Shaping a nanobody against the endoribonuclease YbeY

The starting design is a nanobody that lays its CDR2 and CDR3 loops across the helices and an adjoining loop of its target, endoribonuclease YbeY from a Chloroflexota bacterium. All structures and outcomes here come from computation, and none was measured in an experiment.

Target sequence: MLRRLVAFAGDVEPTLPAGDWTVTLRLTNDEQIAEIHDRFFGDPTPTDVITFPSGDALTSEEGYFGDIVVSVMTAAENAAAMQHSANREIAFLLLHGLLHLSGYDDATDGDREIMLARQSLILDLFEQAEEPDW

Starting nanobody: QVQLVESGGGLVQAGGSLRLSCAASGITVSTHVMGWYRQAPGKERELVAGILRGSGRTYYADSVKGRFTISRDNAKNTVYLQMNSLKPEDTAVYYCAALSAENPAGYYWGQGTQVTVSS

Predicted complex (target, then binder):
Amino acid sequence: MLRRLVAFAGDVEPTLPAGDWTVTLRLTNDEQIAEIHDRFFGDPTPTDVITFPSGDALTSEEGYFGDIVVSVMTAAENAAAMQHSANREIAFLLLHGLLHLSGYDDATDGDREIMLARQSLILDLFEQAEEPDW
Amino acid sequence: QVQLVESGGGLVQAGGSLRLSCAASGITVSTHVMGWYRQAPGKERELVAGILRGSGRTYYADSVKGRFTISRDNAKNTVYLQMNSLKPEDTAVYYCAALSAENPAGYYWGQGTQVTVSS
Repeated sequence: MLRRLVAFAGDVEPTLPAGDWTVTLRLTNDEQIAEIHDRFFGDPTPTDVITFPSGDALTSEEGYFGDIVVSVMTAAENAAAMQHSANREIAFLLLHGLLHLSGYDDATDGDREIMLARQSLILDLFEQAEEPDW
Repeated sequence: QVQLVESGGGLVQAGGSLRLSCAASGITVSTHVMGWYRQAPGKERELVAGILRGSGRTYYADSVKGRFTISRDNAKNTVYLQMNSLKPEDTAVYYCAALSAENPAGYYWGQGTQVTVSS
């Protein structure tokens, strides 16, 4: 299901490259994501998603885009607050990571609103096209 | 400047067919998600059909599956909606849309074409 979402996002979002590309998704917990957050960003608090661009993105036929790390515990908390499934929230956070890797920024409230709107649009289209079980 | 120009709308009897066309300029239909949306009076604009960039994979609203077909002609930079077995509830203004790369929250929209299905 999440692999289908990544492929779908590539077929929708113009900022993602055409053709074959890969991303690594790591599902983890609040404790481990906080350790990663502290190590790489100097902030020991948990967060919902962290992205690591490849840095030297491969532009070949097998281009590697980066790593996306998601806390399933934070996703479950978010999903409970929004009254939707944890799997849907993980998908939403995965899309957030993909958009960051593709060049979106959420440094300002305005940029964040735009990015979240695009995430919601892609997820809504995915639900209509793929009818996922979440 | 992106422009999407719809044509092919009109009045048709229930059970009939229409083919809508959307001529695009300022974008390439094969590198953008293209779609058809419709809006009936007093209702929200809703997705009818879409075609993904590159692969050309298609998707449809449940209400039109099996009756409508979206397609594109890359040489003419045009998207089509073939509408068969039309019903009165298909009556709406139909809009061509392209997913905007410049405005991540938005679409480029055509001006719309009226489709009226009489019983």

Residues are numbered sequentially along each chain, not by an antibody scheme. CDR2 meets the target between Phe8 and Leu16 and reaches its Leu125, Ala129 and Glu130. CDR3 lies against target Pro14, Tyr104, Ile114, Arg118 and Leu121, while CDR1 touches target Val12. Each step swaps residues in the template, meaning the best nanobody so far.

1. What does Leu52Pro + Tyr107Lys do? Leu52 in CDR2 rests against target Phe8 and Asp11, and Tyr107 in CDR3 against target Leu121. The variant is predicted to bind worse and is dropped. It cannot be placed reliably on the target. Proline may distort CDR2, or a charged lysine may suit the leucine surface poorly.

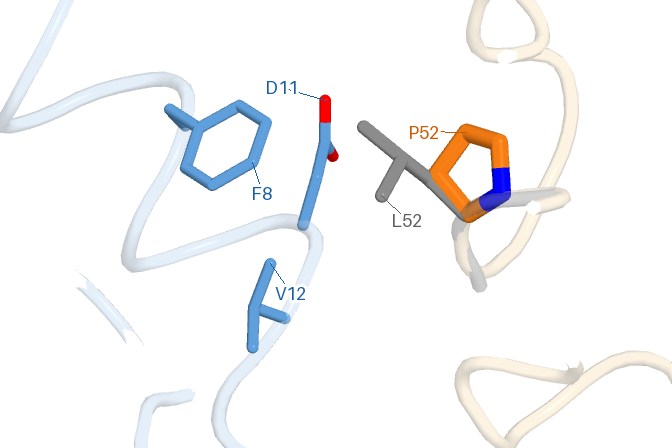
Leu52Pro overlaid on the template's pose near target Phe8, Asp11 and Val12, with the old side chain gray, the new one orange and target residues blue. Throughout, dashed lines are the polar contacts of just the one model drawn; the discussion ignores those that don't recur across predictions.

2. What happens with Val33Tyr, in CDR1, where the valine touches only target Val12? Predicted binding is much stronger, and this becomes the template. Tyrosine keeps Val12 and reaches target Leu125, so its ring probably bridges hydrophobic surfaces that valine is too short to span. In CDR3, Pro104 gains a backbone hydrogen bond to target Tyr104, while Leu99 loses touch with target Arg118.

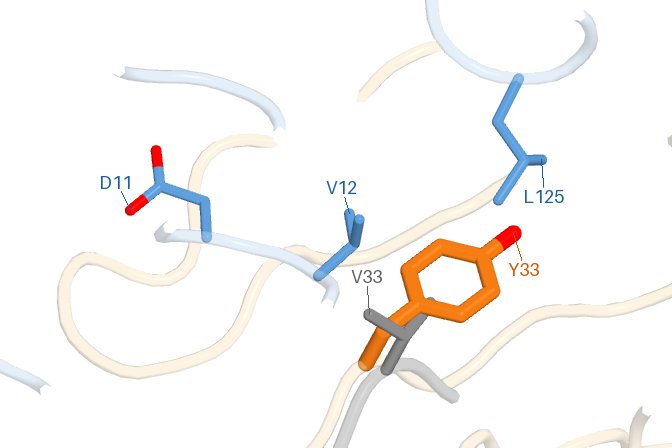
Val33Tyr with target Asp11, Val12 and Leu125.

3. How about Arg53Leu + Gly106Thr? Arg53 in CDR2 hydrogen-bonds to the backbone of target Gly10, Glu13 and Leu16, and pairs backbone to backbone with target Asp11. Gly106 in CDR3 bonds through its backbone to target Arg118. The pair scores far below the template, and no dependable pose emerges. Leucine cannot supply arginine's side-chain hydrogen bonds, a likely cost, though threonine may also crowd CDR3.

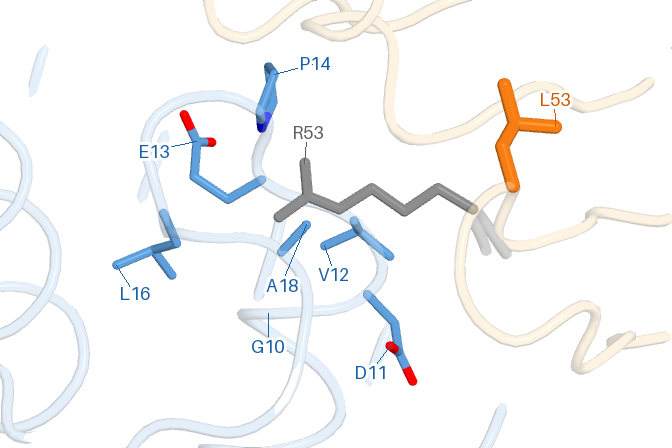
Arg53Leu overlaid on the template's pose, with target Gly10, Asp11, Glu13 and Leu16.

4. Where does Tyr59Met + Leu99Ile lead? Tyr59 in CDR2 touches target Ala129, and Leu99 in CDR3 touches target Val12 and Leu121. This design is predicted to bind better, and both swaps are carried forward. Met59 reaches target Phe8 and Leu125 as well as Ala129, while Ile99 trades Val12 for target Pro14. The flexible methionine and branched isoleucine may fit these nonpolar surfaces more closely, but their contributions cannot be separated.

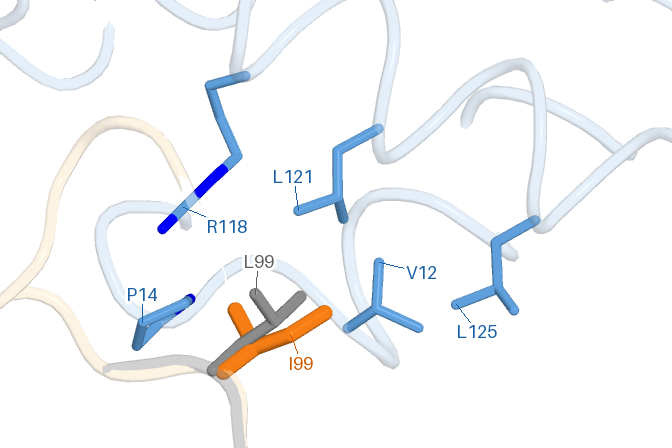
Leu99Ile with target Val12, Pro14 and Leu121.

5. What comes of Tyr33Arg + Tyr107Phe? The first tyrosine spans target Val12 and Leu125, and the second leans on target Leu121. Together the swaps are expected to reduce affinity sharply, and the complex becomes uncertain. Phenylalanine removes only a hydroxyl, so suspicion falls mainly on the charge that arginine brings to a hydrophobic site.

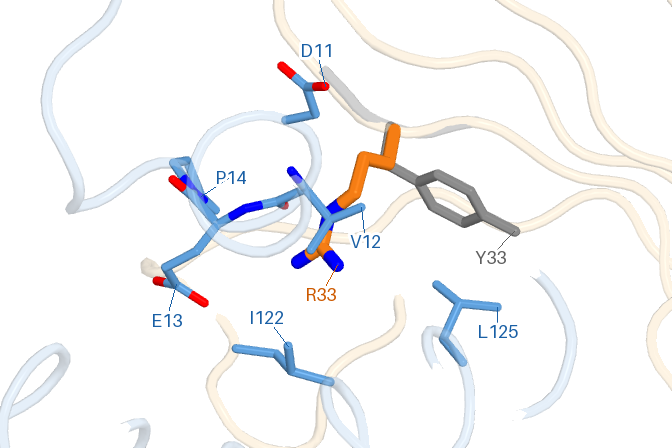
Tyr33Arg overlaid on the template's pose, with target Val12 and Leu125.

6. How does Arg53Leu + Pro104Glu fare? Arg53 holds the target backbone around Gly10 to Leu16. Pro104 in CDR3 sits against target Tyr104 and Ile114, its backbone bonding to target Tyr104 and Arg118. Predicted binding is far weaker, with no trustworthy arrangement of the chains. Besides losing arginine's bonds, the variant replaces a rigid nonpolar ring with a flexible acid, and either change could be responsible.

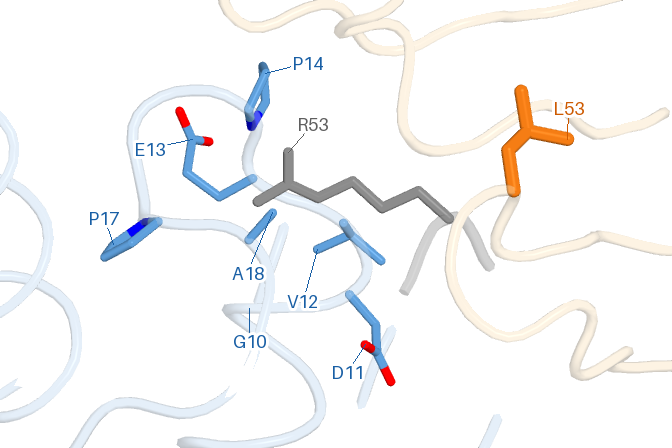
Arg53Leu overlaid on the template's pose, with target Gly10, Asp11, Glu13 and Pro14.

7. And Tyr33Met + Arg53Ile? Tyr33 covers target Val12 and Leu125, beside the stretch of target backbone that Arg53 hydrogen-bonds. The combination is predicted to be very harmful, and its position on the target is unresolved. Both newcomers are hydrophobic, but methionine lacks a broad ring and isoleucine has no side-chain donor, so greasiness alone is probably not enough here.

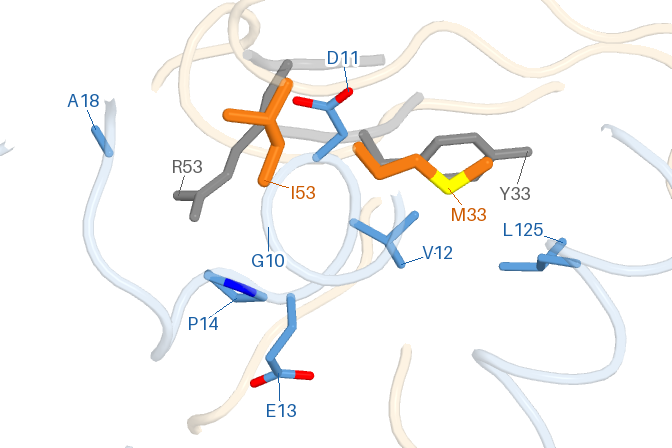
Tyr33Met + Arg53Ile with target Gly10, Val12, Glu13 and Leu125.

8. What follows from Ile99Tyr + Tyr107Asp? Both original residues touch target Leu121, and Ile99 also meets target Pro14. The variant scores well below the template and yields no convincing pose. Tyrosine may be too bulky at 99, while aspartate at 107 offers a charge where a ring covered the leucine.

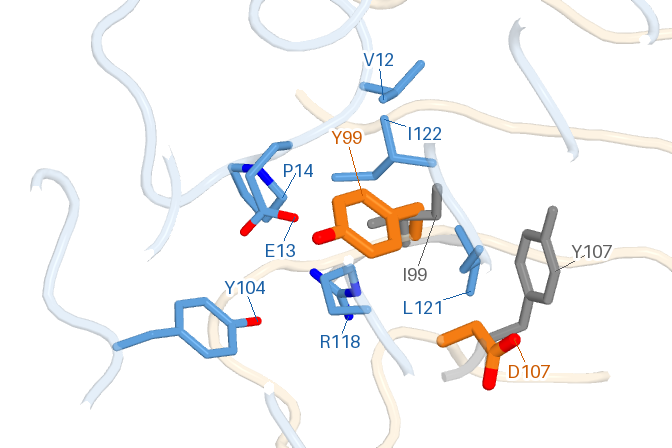
Ile99Tyr + Tyr107Asp overlaid on the template's pose, with target Pro14, Arg118 and Leu121.

9. What is the effect of Leu52Phe + Pro104Val? Leu52 contacts target Phe8 and Asp11, while Pro104 nestles against target Tyr104 and Ile114 and bonds to target Tyr104 and Arg118. The design is predicted to bind much worse. Phe52 adds target Val12, but Val104 retains only Ile114, and framework Leu47 loses its contact with target Leu125. Proline may hold the backbone in a bonding shape that valine does not, although the larger Phe52 could also shift the fit.

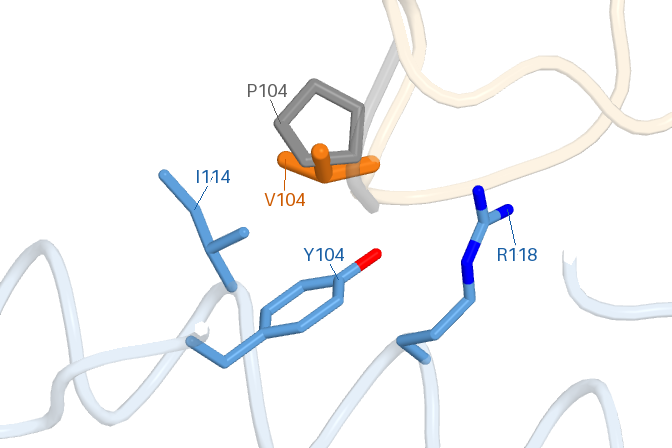
Pro104Val with target Tyr104, Ile114 and Arg118.

10. What about Pro104Leu + Gly106Asp? Both original residues offer backbone hydrogen bonds to target Arg118, and the proline also lies against target Tyr104 and Ile114. A large loss of affinity is expected. The model finds no clear way to dock the variant, even though aspartate could in principle pair with arginine. Replacing both proline and glycine plausibly changes the turn of CDR3.

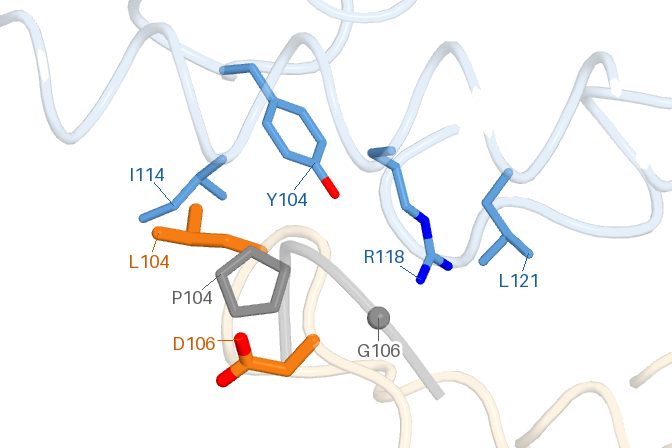
Pro104Leu + Gly106Asp with target Tyr104, Ile114, Arg118 and Leu121.

11. How does Met59Tyr + Ala105Pro compare? Met59 touches target Phe8, Leu125 and Ala129, and Ala105 in CDR3 touches target Ile114. Predicted binding is much weaker, and the pose is in doubt. Earlier templates docked with Tyr59, which makes Pro105 the likelier culprit: it removes a backbone NH and restricts the loop beside target Arg118.

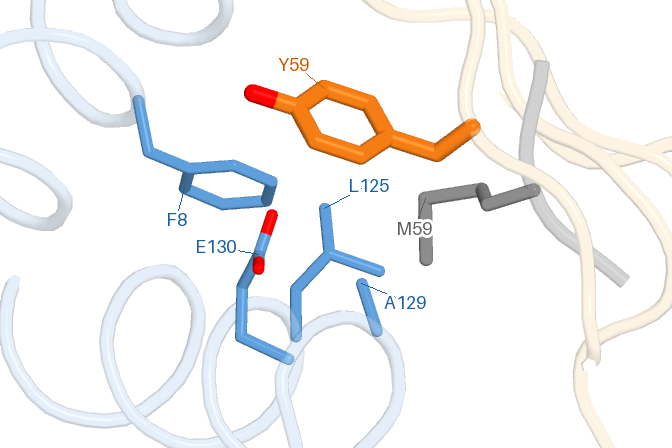
Met59Tyr with target Phe8, Leu125, Ala129 and Glu130.

12. What do we get from Gly54Asn + Ser100Thr? Gly54 in CDR2 has no consistent target contact, and Ser100 in CDR3 only grazes target Pro14 and Arg118. The pair is expected to enhance affinity and joins the template. Asn54 hydrogen-bonds to the backbone of target Gly10 and, through its own backbone, to target Asp11. The backbones of Thr100 and Ala105 bond to target Arg118, and Arg53 settles against target Val12 and Glu13, though Leu47 leaves target Leu125. Added polar contacts in both loops probably explain the gain, which cannot be assigned to either swap.

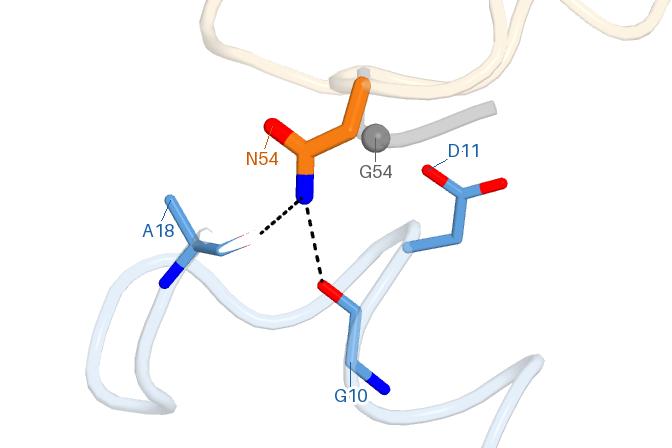
Gly54Asn with target Gly10, Asp11 and Ala18.

13. What does Tyr33Arg do by itself, replacing the ring that lies across target Val12 and Leu125? It scores far below the template and leaves no credible pose. Here the loss belongs to a single swap, which supports the idea that this nonpolar patch suits an aromatic ring and accepts a charge poorly.

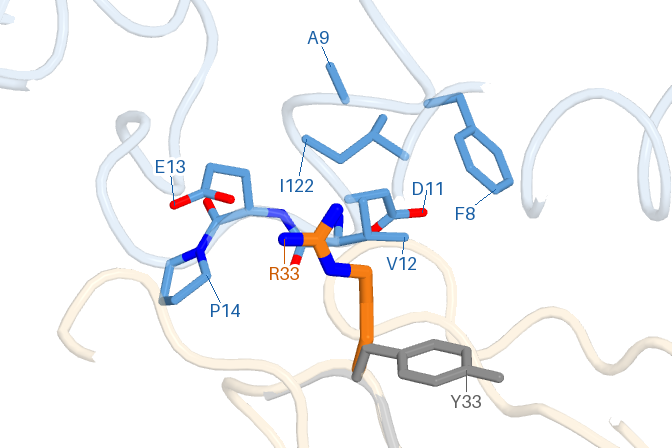
Tyr33Arg overlaid on the template's pose, with target Phe8, Val12 and Pro14.

14. How do Tyr33Ile + Arg53Lys behave? Tyr33 contacts target Val12 and Leu125, while Arg53 lies along target Asp11 to Pro14 and bonds to the backbone there and at Gly10 and Leu16. The variant is predicted to bind far worse, with no settled placement. Isoleucine probably lacks tyrosine's reach. Lysine keeps the positive charge but lacks the flat guanidinium group that can bridge several carbonyls, so it may contribute too.

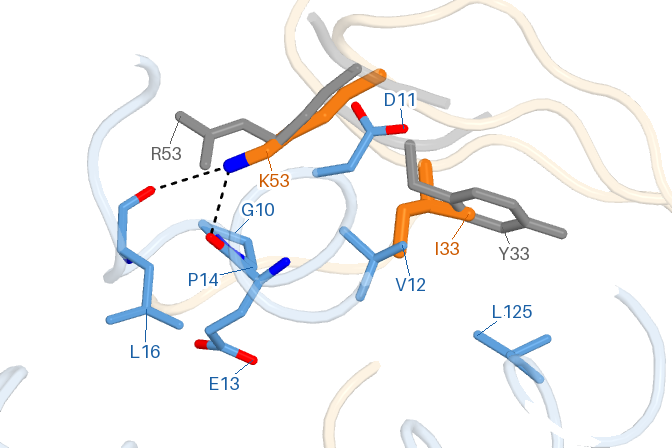
Tyr33Ile + Arg53Lys with target Gly10, Val12, Glu13, Leu16 and Leu125.

15. What results from Tyr33Gly + Ile99Leu? Both original residues touch target Val12, with Tyr33 extending to target Leu125 and Ile99 to target Pro14 and Leu121. These swaps are predicted to be strongly harmful. Gly33 makes no lasting contact, and Leu99 lets go of Pro14. Arg53 also loosens from target Val12 and Glu13, and Leu47 from target Gln128. Since earlier templates carried Leu99, the gap left by the ring is probably the main cost.

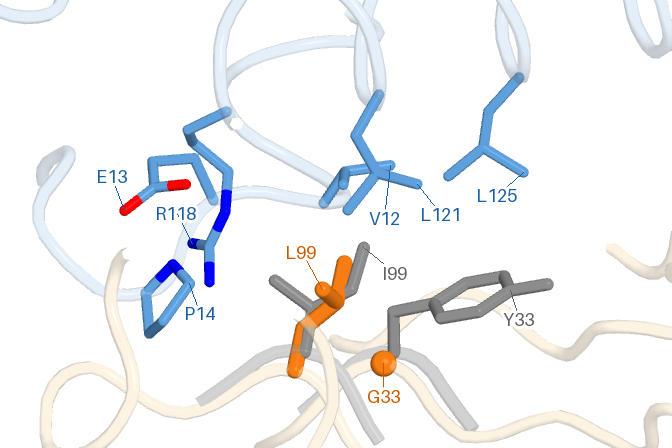
Tyr33Gly + Ile99Leu with target Val12, Pro14, Leu121 and Leu125.

16. What of Gly106Arg, at a glycine whose backbone bonds to target Arg118? Predicted binding is weaker. Arg106 loses that bond and merely brushes target Arg118 and Leu121. Pro104 loses its bond to target Tyr104, Ile99 slips from target Pro14, and Arg53 from target Glu13. A long side chain probably disturbs the turn, and its charge may repel Arg118.

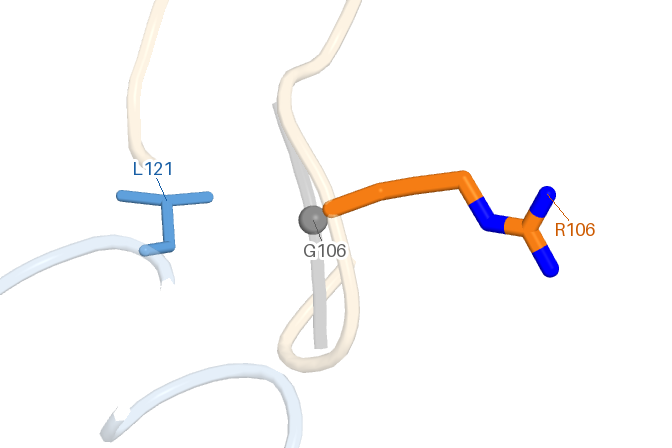
Gly106Arg with target Leu121.

17. Where does Met59Tyr + Ile99Leu, a return to the starting residues, leave us? Met59 now covers target Leu125, Gln128 and Ala129, and Ile99 covers target Val12, Pro14 and Leu121. The variant scores below the template. Tyr59 keeps only Ala129 and Leu99 loses Pro14. Pro104 and Ala105 lose backbone bonds to target Tyr104 and Arg118 respectively, and Arg53 eases off target Glu13. This agrees with step 4, suggesting that methionine and isoleucine together fit more snugly.

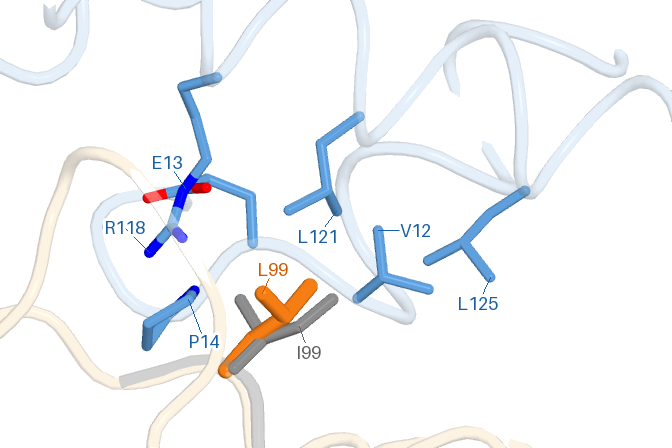
Ile99Leu with target Val12, Pro14 and Leu121.

18. What does Pro104Trp + Tyr107Phe bring? Pro104 rests on target Tyr104 and Ile114 and bonds to target Tyr104 and Arg118, while Tyr107 touches target Leu121. The design is predicted to bind worse and is set aside. Trp104 keeps only the bond to Arg118, whereas Phe107 adds target Leu125. Binder Ala101 and Asn103 pick up target Pro14 and Tyr104 respectively, but Asn103 loses its bond to Arg118, Ala105 leaves Ile114, and Ile99 leaves target Val12. CDR3 seems to rearrange, perhaps around the bulky tryptophan, giving up more than it gains.

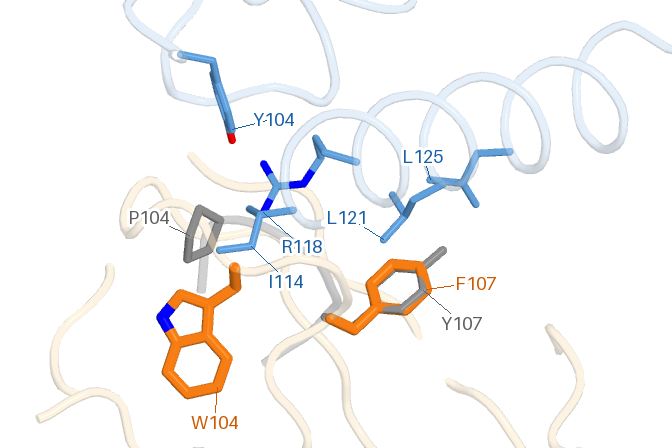
Pro104Trp + Tyr107Phe with target Tyr104, Ile114, Arg118, Leu121 and Leu125.

The best design overall is the template from step 12, carrying Val33Tyr + Gly54Asn + Tyr59Met + Leu99Ile + Ser100Thr. It is predicted to bind far better than the start, and its interface is modelled with confidence.

Final nanobody: QVQLVESGGGLVQAGGSLRLSCAASGITVSTHYMGWYRQAPGKERELVAGILRNSGRTMYADSVKGRFTISRDNAKNTVYLQMNSLKPEDTAVYYCAAITAENPAGYYWGQGTQVTVSS

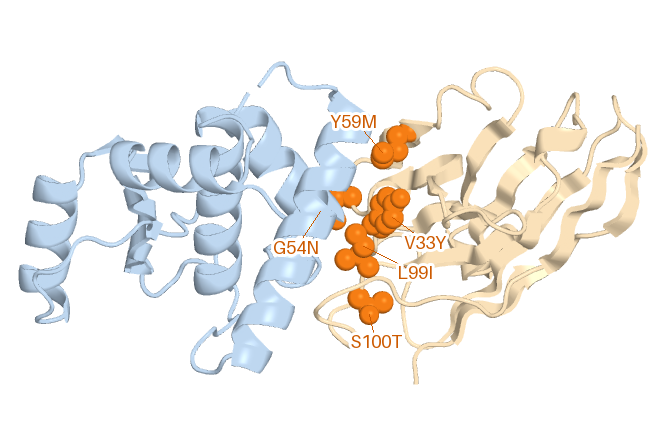
The final complex, with the target pale blue, the binder pale orange and the side chains that differ from the start as orange spheres.

What does this target want from a binder? The predictions favor close nonpolar cover of its Val12, Pro14, Leu121 and Leu125. The clearest case is tyrosine at binder position 33, supported by Met59 and Ile99 as a pair, with Leu52 and Tyr107 retained alongside. For the target backbone from Gly10 to Leu16, they favor hydrogen-bond donors: Arg53, joined by Asn54, which arrives together with Thr100. Around target Arg118, they favor a CDR3 that offers its backbone, with Thr100 and Asn103 leading into a compact Pro104, Ala105 and Gly106.

The predictions argue against arginine at binder position 33 or 106, each tested alone. With less certainty, because the swaps come in pairs, they also disfavor losing the ring at 33, replacing Arg53 even with lysine, placing a charge at 107, and altering the proline and alanine of the CDR3 turn.